# Substitutions in a minibinder directed at a Synechococcus excisionase family protein

The binder covered a largely helical face of an excisionase family protein from an unclassified Synechococcus, where basic side chains lay beside exposed nonpolar ones. All structures and binding outcomes described here were predicted by computation, and none was measured.

Target sequence: MSTTTPGLWVSTQHMAELLGIHRVTLQRLKKGGFFRGGHHFRMANPLAPRSNTVWHQQGVLLRVDTP

Starting binder, 78 residues: NNKPPPPPDDDDPSEAELDAAAASLPPDEQLVNAGLREDPDGVEAFIDDYLRTNPGASLSELLPPAARYVLAKRRAAA

Modelled complex:
């Protein structure tokens, strides 16, 4: 059991749709340091060598709604 | 840049991959991507400052003016 933040974790495409931005723009935000790894995004399976990224829906929405 | 290519990852594209993908986006999205490439901290600061006085403002609505602000600021500083 990982100790990840509780709540719904969604794909990059789904998160971009929720934010109303393109997937490319979300990836650019990630690279720019808008989001904190382990809090807003993580590997879907941290035991897998090339796991997909998943995003904490509530955490990301809170980040973009508050300073 | 002559750095080695990163390992493949379906959600961690390189700067070159992002630039190529951005070229096919609408002009407003290209502007947003240009601002985030040039000054991501400035875009973040603009958004955080706006949210302090305008809680609930949408990220998709704030990114274009943030990008325009940082790109104009960079031009003025040059």
């Amino acid at each position: 059991m990982s100790t990840t933040t509780p709540g719904l974790w969604v794909s990059t495409q789904h998160m971009a749709e929720l934010l109303g931005i393109h997937r490319v723009t979300l990836q650019r935000l990630k690279k720019g340091g808008f989001f904190r790894g382990g809090h807003h995004f993580r590997m879907a399976n941290p035991l897998a060598p090339r796991s997909n990224t998943v995003w904490h829906q509530q955490g990301v929405l809170l980040r973009v709604d508050t300073p | 840049n002559n750095k080695p290519p990163p390992p493949p990852d379906d959600d961690d594209p390189s700067e070159a991959e992002l630039d190529a993908a951005a070229a096919s986006l609408p002009p407003d999205e290209q502007l947003v991507n240009a601002g985030l490439r040039e000054d991501p901290d400035g875009v973040e600061a603009f958004i955080d400052d706006y949210l302090r006085t305008n809680p609930g403002a949408s990220l998709s609505e704030l990114l274009p003016p943030a990008a325009r602000y940082v790109l104009a600021k960079r031009r003025a500083a040059a």

An acidic binder loop and the first two helices lay along the target's Arg23, Val24, Gln27, Arg28, Lys30 and Lys31. The third helix crossed the target's Gly32, Phe34 and Arg63, and the fourth reached its Leu19 and Val64. Each round of binder substitutions was made on, and compared with, the best design so far.

1. L18A/E29I decreased predicted affinity sharply. In the binder's first helix, Leu18 had rested against target Val24, Arg28 and Lys31; in the second, Glu29 had touched target His22 and hydrogen-bonded to Thr25. The variant could not be placed on the target with confidence. Alanine may have left a gap, and isoleucine cannot make the side-chain hydrogen bond, but the two effects were not separated. The starting design was retained.

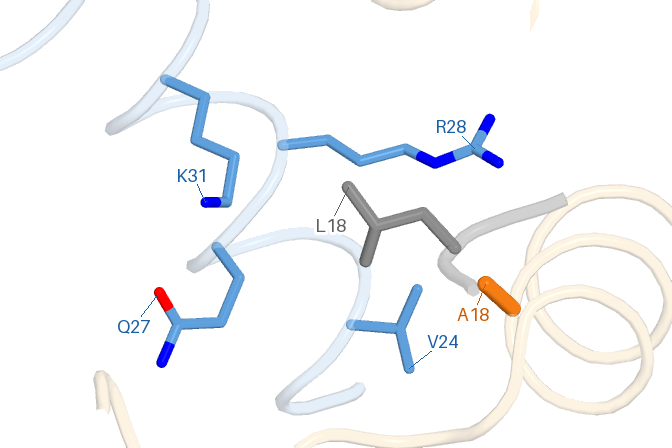
L18A with target Val24, Gln27, Arg28 and Lys31; in the close-ups, the old side chain is gray, the new one orange and target residues blue. Dashes in these pictures mark polar contacts in a single prediction; the text goes by what most predictions agree on, which may be fewer bonds.

2. R37K/S60R left predicted affinity about the same and was not kept. Lys37, in the binder's second helix, still lay against target Arg28, without the close approach of like charges seen with arginine. In the fourth helix, Arg60 packed against target Gly20, which serine had only grazed. Binder Leu18 lost contact with target Val24.

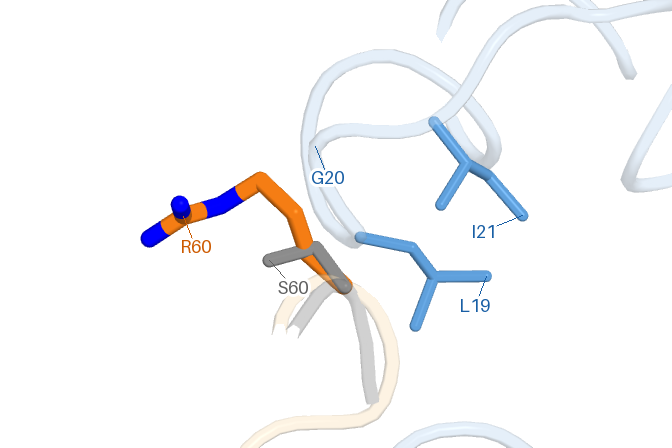
S60R with target Leu19, Gly20 and Ile21.

3. With V43R/L63K, predicted affinity decreased, and the pair was discarded. Third-helix Val43 had contacted target Phe34, whereas arginine found no stable partner. Fourth-helix Leu63 had brushed target Ile21, Thr25 and Leu29, and lysine only skimmed Gly20. The binder shifted, separating its Pro40 from target Gly32 and its Glu44 from Phe34 and Arg63. Positive charges probably suited this nonpolar patch poorly, though either substitution could have been responsible.

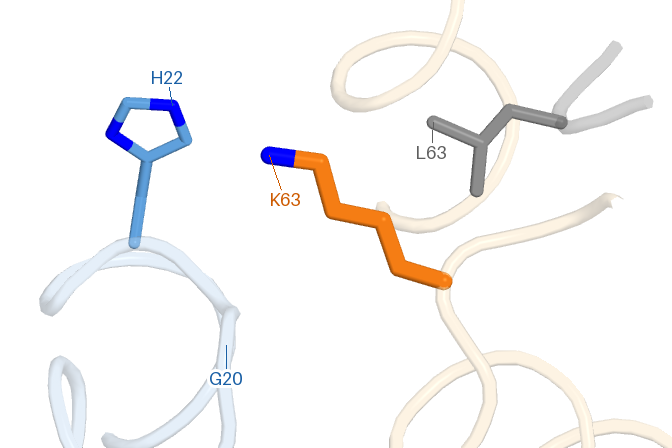
L63K with target Gly20 and His22, the old binder superimposed on the new pose.

4. L51K made no appreciable difference to predicted affinity and was set aside. The binder's third-helix leucine had lain against target Asp65 and Thr66. Lysine instead hydrogen-bonded to the backbone of target Arg63, close to that residue's positive charge, so repulsion may have offset the new bond.

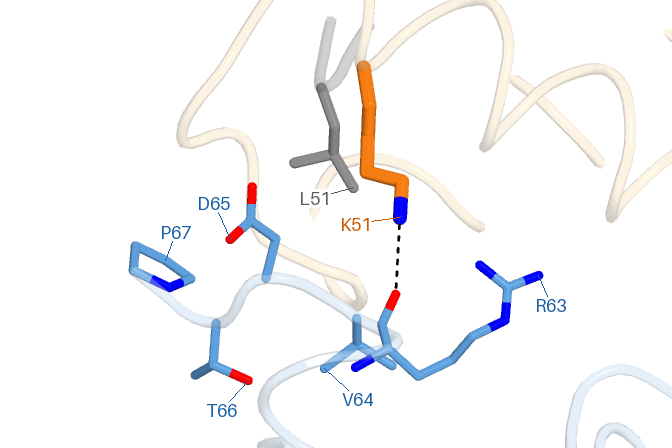
L51K with target Arg63, Val64, Asp65, Thr66 and Pro67.

5. After D11N/E29M, predicted affinity was essentially unchanged, and neither was retained. Asp11, in the binder's acidic loop, had formed a salt bridge with target Arg23 and hydrogen bonds with Thr12, Gln27, Lys30 and Thr53. Asparagine turned instead to target Pro49 and Arg50. Binder Met29 kept the contact with target His22 but not the bond to Thr25. These polar interactions thus appeared replaceable, which pointed tentatively to L18A in round 1.

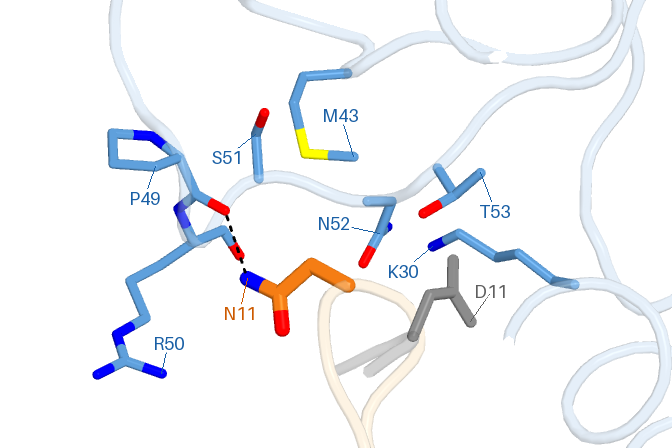
D11N with target Lys30, Met43 and Pro49 through Thr53.

6. D11G/P13G had little effect on predicted affinity and was not adopted. Of the aspartate's contacts, binder Gly11 kept only a backbone hydrogen bond to target Gln27. Binder Pro13 had rested on Gln27 and bonded through its backbone to target Lys31, which glycine scarcely reached. Between them, Asp12 traded its Lys31 salt bridge for a hydrogen bond to Gln27, suggesting an adaptable loop.

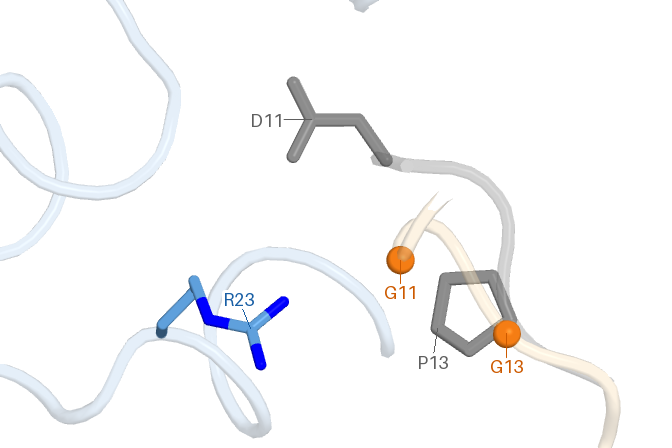
D11G/P13G with target Arg23, the old binder superimposed on the new pose.

7. For L36Y/P40W, predicted affinity held roughly level, so the starting design stood. Second-helix Tyr36 kept leucine's contacts with target Arg28 and Leu29 but lost Phe34. Third-helix Trp40 reached target Arg28 as well as Gly32, proline's partner. Binder Leu51 and Leu59 made new nonpolar contacts, while Glu44 lost its salt bridge to target Arg63. The larger rings were accommodated without net benefit.

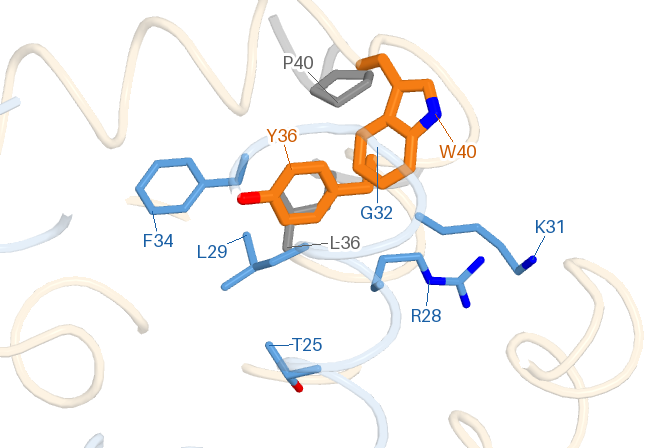
L36Y/P40W with target Thr25, Arg28, Leu29, Lys31, Gly32 and Phe34.

8. R37T did not noticeably alter predicted affinity and was dropped. Binder Arg37 had lain against the like-charged target Arg28, and threonine hydrogen-bonded to it instead, while binder Leu51 lost target Thr66. The exchange looked favorable chemically, and the contacts did not explain the lack of gain.

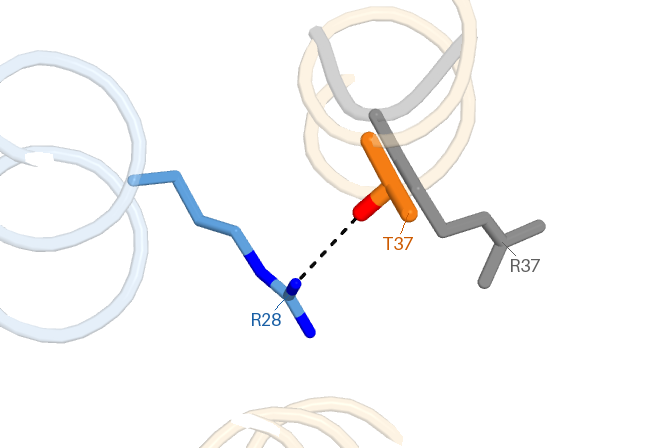
R37T with target Arg28.

9. D10N/P26I gave a similar predicted affinity and went no further. Binder Asp10 had made a backbone hydrogen bond to target Arg23, whereas asparagine only grazed Arg50. Binder position 26, in the loop after the first helix, had no persistent target contact as either residue. Leu18 again lost target Val24.

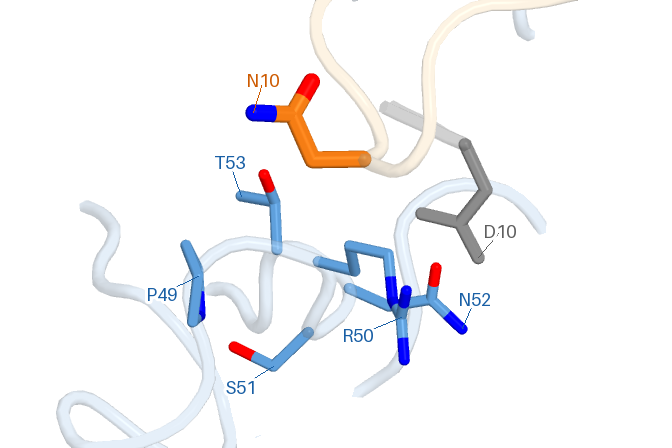
D10N with target Pro49 through Thr53.

10. With L25I, predicted affinity stayed about where it was, and leucine was kept. This binder loop residue had touched target His22 and Val24, while isoleucine, which branches nearer the backbone, reached only His22. Its contact with Val24 seemed dispensable.

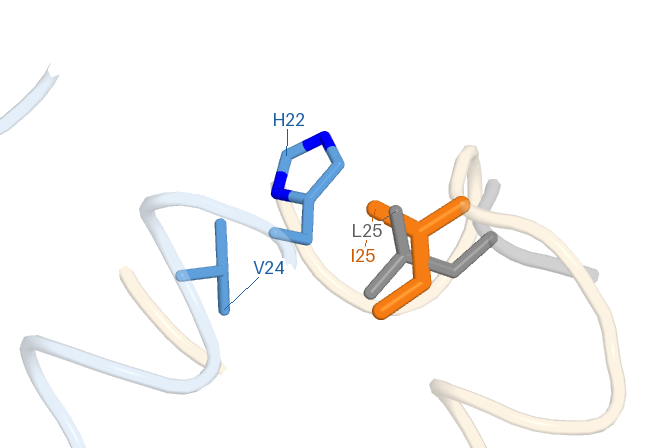
L25I with target His22 and Val24.

11. L18I was neutral for predicted affinity and was not carried forward. Binder Ile18 still lay against target Arg28 and Lys31 but exchanged Val24 for Gln27, and binder Asp12 gained a salt bridge to target Lys30. Either isomer could apparently cover the nonpolar stems of these long basic side chains.

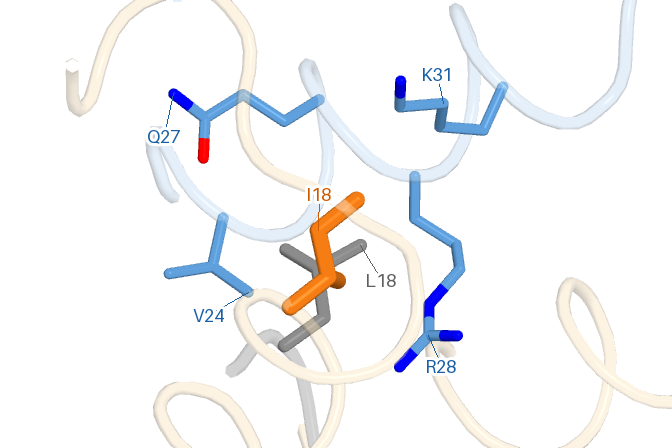
L18I with target Val24, Gln27, Arg28 and Lys31.

12. L18F also left predicted affinity much as before and was not kept. The ring retained leucine's partners and added target Gln27. Binder Glu15 gained a salt bridge to target Lys31, but Pro13 lost its bond to that residue, and Asp19 and Asn33 lost theirs to target Arg28. Broader packing may have been balanced by disturbed polar contacts.

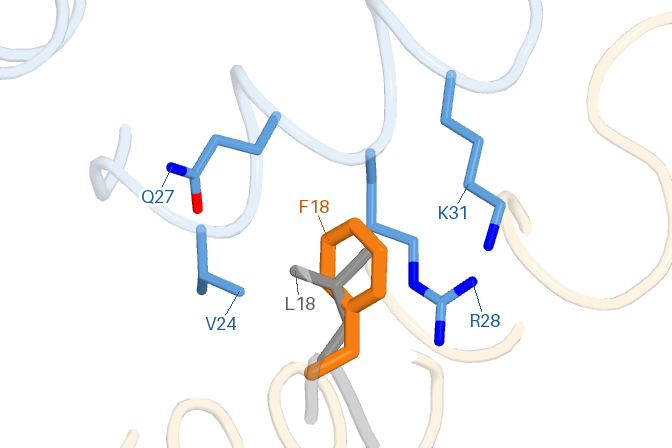
L18F with target Val24, Gln27, Arg28 and Lys31.

13. D10Q/D11E produced no clear change in predicted affinity and was set aside. The backbone hydrogen bond at binder position 10 moved from target Arg23 to Gln27. Glu11 kept a backbone bond to target Lys30 and touched Asn52, but despite its charge did not reproduce the Arg23 salt bridge. Binder Leu18 lost target Val24.

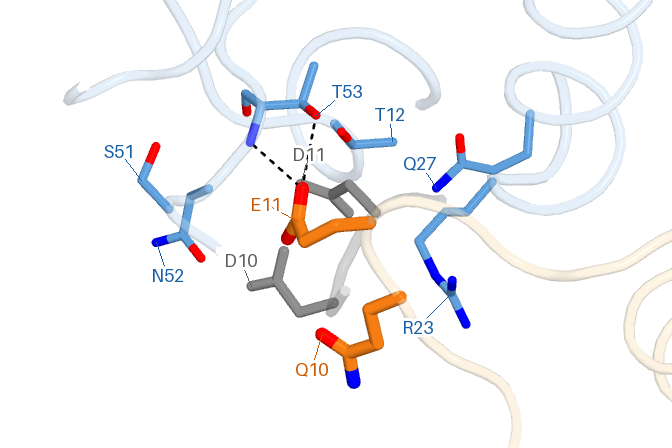
D10Q/D11E with target Thr12, Arg23, Gln27, Ser51, Asn52 and Thr53.

14. Following P26V, predicted affinity was about the same, and proline remained. Neither residue contacted the target consistently, as with isoleucine in round 9, so this binder position seemed to offer little. The contact between binder Leu18 and target Val24 was again lost without evident cost.

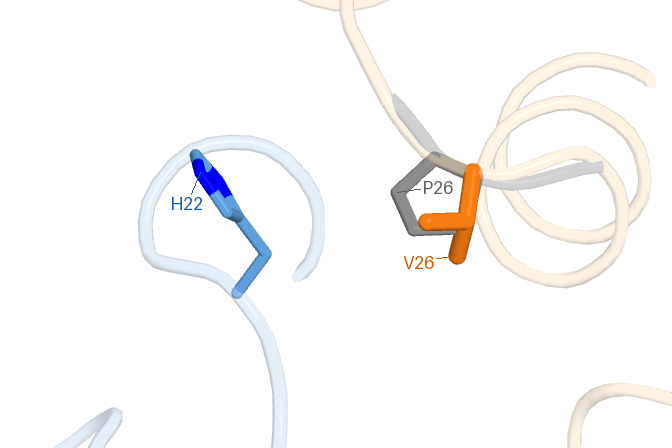
P26V with target His22.

15. D11G/V43T increased predicted affinity, and the variant became the best design so far. Binder Gly11 gave up the Arg23 salt bridge and made backbone hydrogen bonds to target Lys30 and Thr53. Thr43 lacked valine's contact with target Phe34. Binder Glu15, Glu29 and Leu51 gained packing against target Lys31, Thr25 and Val64, respectively. Conversely, binder Asn33 lost its bond to target Arg28, Pro40 left Gly32, and Glu44 lost its salt bridge to Arg63. The binder may have settled into a better overall fit, but neither substitution could be credited alone; D11G had brought no gain alongside P13G.

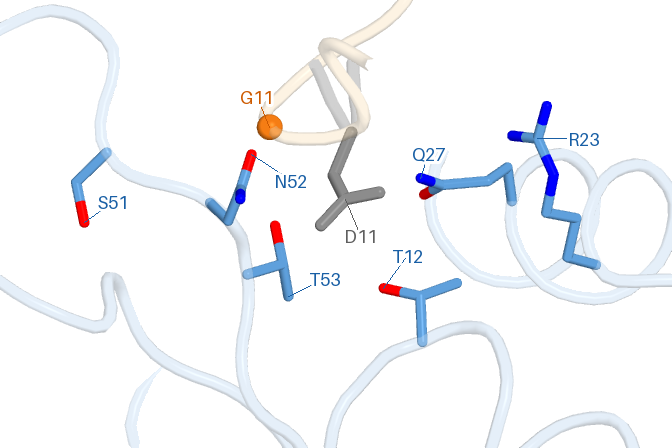
D11G with target Thr12, Arg23, Gln27, Ser51, Asn52 and Thr53.

16. With E15D/S60R, predicted affinity increased, and both were carried forward. In the binder's first helix, the shorter Asp15 preserved glutamate's salt bridge to target Arg28 and its contact with Lys31. Arg60 lay against target Gly20, as serine by then did, and added a backbone-to-backbone hydrogen bond with Leu19. Nearby, binder Leu63 gained packing on target Ile21. Closer seating of the fourth helix was a plausible cause, but S60R had given no gain with R37K, so E15D or the earlier substitutions may have mattered.

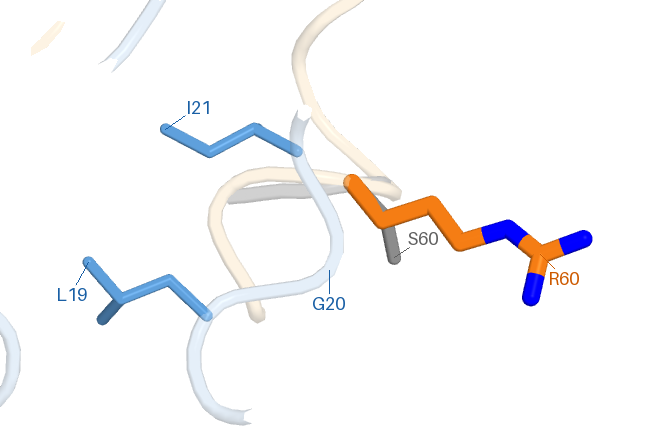
S60R with target Leu19, Gly20 and Ile21.

17. L63I scarcely moved predicted affinity and was not retained. Both binder side chains rested on target Ile21, suggesting that this nonpolar contact was indifferent to where the side chain branched.

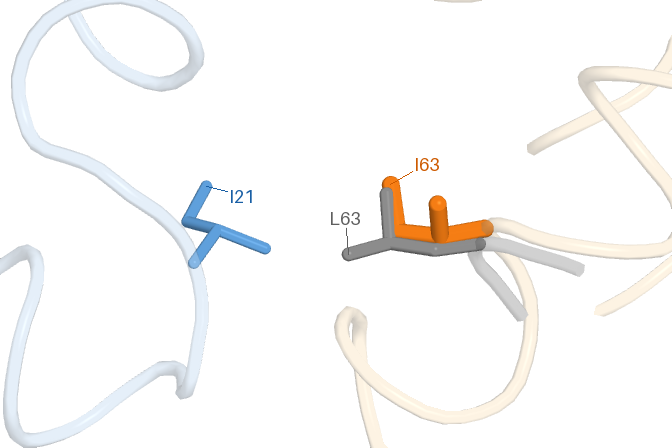
L63I with target Ile21.

18. E44I brought an increase in predicted affinity and joined the best design so far. Third-helix Glu44, without its salt bridge since round 15, had lain against target Gly32 and Phe34. Isoleucine kept both contacts and added Gly33. A nonpolar side chain probably suited the exposed glycine backbone and aromatic ring better than a carboxylate, which is costly to shield from water. Binder Pro40 regained target Gly32, and Asp15 and Asn33 made new contacts with Arg28, although Asp15 left Lys31 and Asp48 left Phe34.

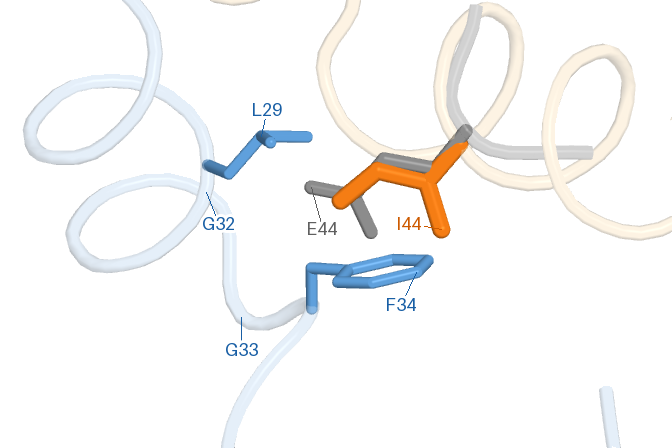
E44I with target Leu29, Gly32, Gly33 and Phe34.

19. P40H led to a decrease in predicted affinity and was discarded. Binder Pro40 had sat against target Gly32, which histidine hardly reached. Binder Asp10 lost its hydrogen bond to target Thr12 and Asp15 its backbone bond to Arg28, while Glu29 gained contact with His22. Size alone was an unlikely cause, since tryptophan had been tolerated alongside L36Y. Tryptophan had maintained the Gly32 contact, so weaker packing there may have contributed.

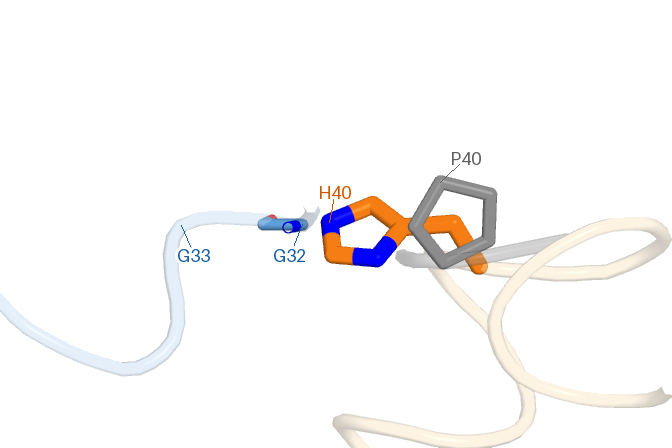
P40H with target Gly32 and Gly33.

The best design overall was that of round 18, carrying D11G/E15D/V43T/E44I/S60R. Its predicted affinity was far higher than that of the starting binder, and its interface was modelled with confidence.

Final binder: NNKPPPPPDDGDPSDAELDAAAASLPPDEQLVNAGLREDPDGTIAFIDDYLRTNPGASLRELLPPAARYVLAKRRAAA

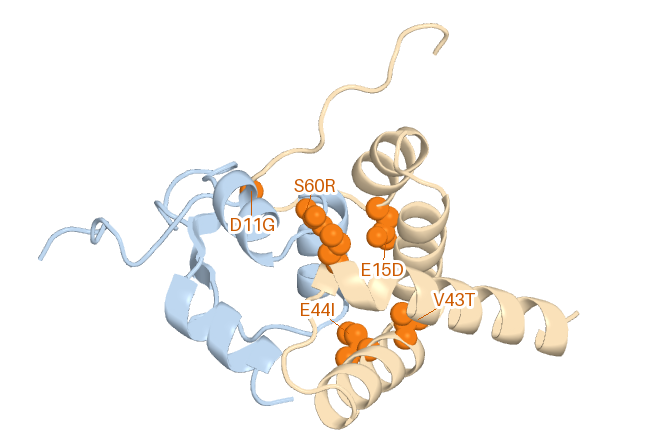
The whole final complex, with the target pale blue, the binder pale orange and side chains that differ from the start shown as orange spheres.

The predictions favored nonpolar cover for the target's Gly32, Gly33 and Phe34, supplied by binder Pro40, Ile44 and Ile47, with isoleucine at 44 the one gain traced to a single substitution. At binder position 18, leucine, isoleucine and phenylalanine all served against target Arg28 and Lys31. Binder Leu36, Leu51, Leu59 and Leu63 extended the nonpolar contact to target Leu29, Val64, Leu19 and Ile21, with Arg60 against Gly20. Around this packing, the favored design paired acids with the target's basic residues: binder Asp9 with Arg50, Asp12 with Lys31, Asp15 and Asp19 with Arg28, and Asp48 with Arg63. Glycine sufficed at binder position 11, where the backbone made the bonds.

The predictions argued against histidine at binder position 40, alanine at 18 combined with isoleucine at 29, and positive charges introduced together at 43 and 63. Overall, they favored a binder with close nonpolar packing on the Phe34 patch and the stems of Arg28 and Lys31, bordered by acidic side chains.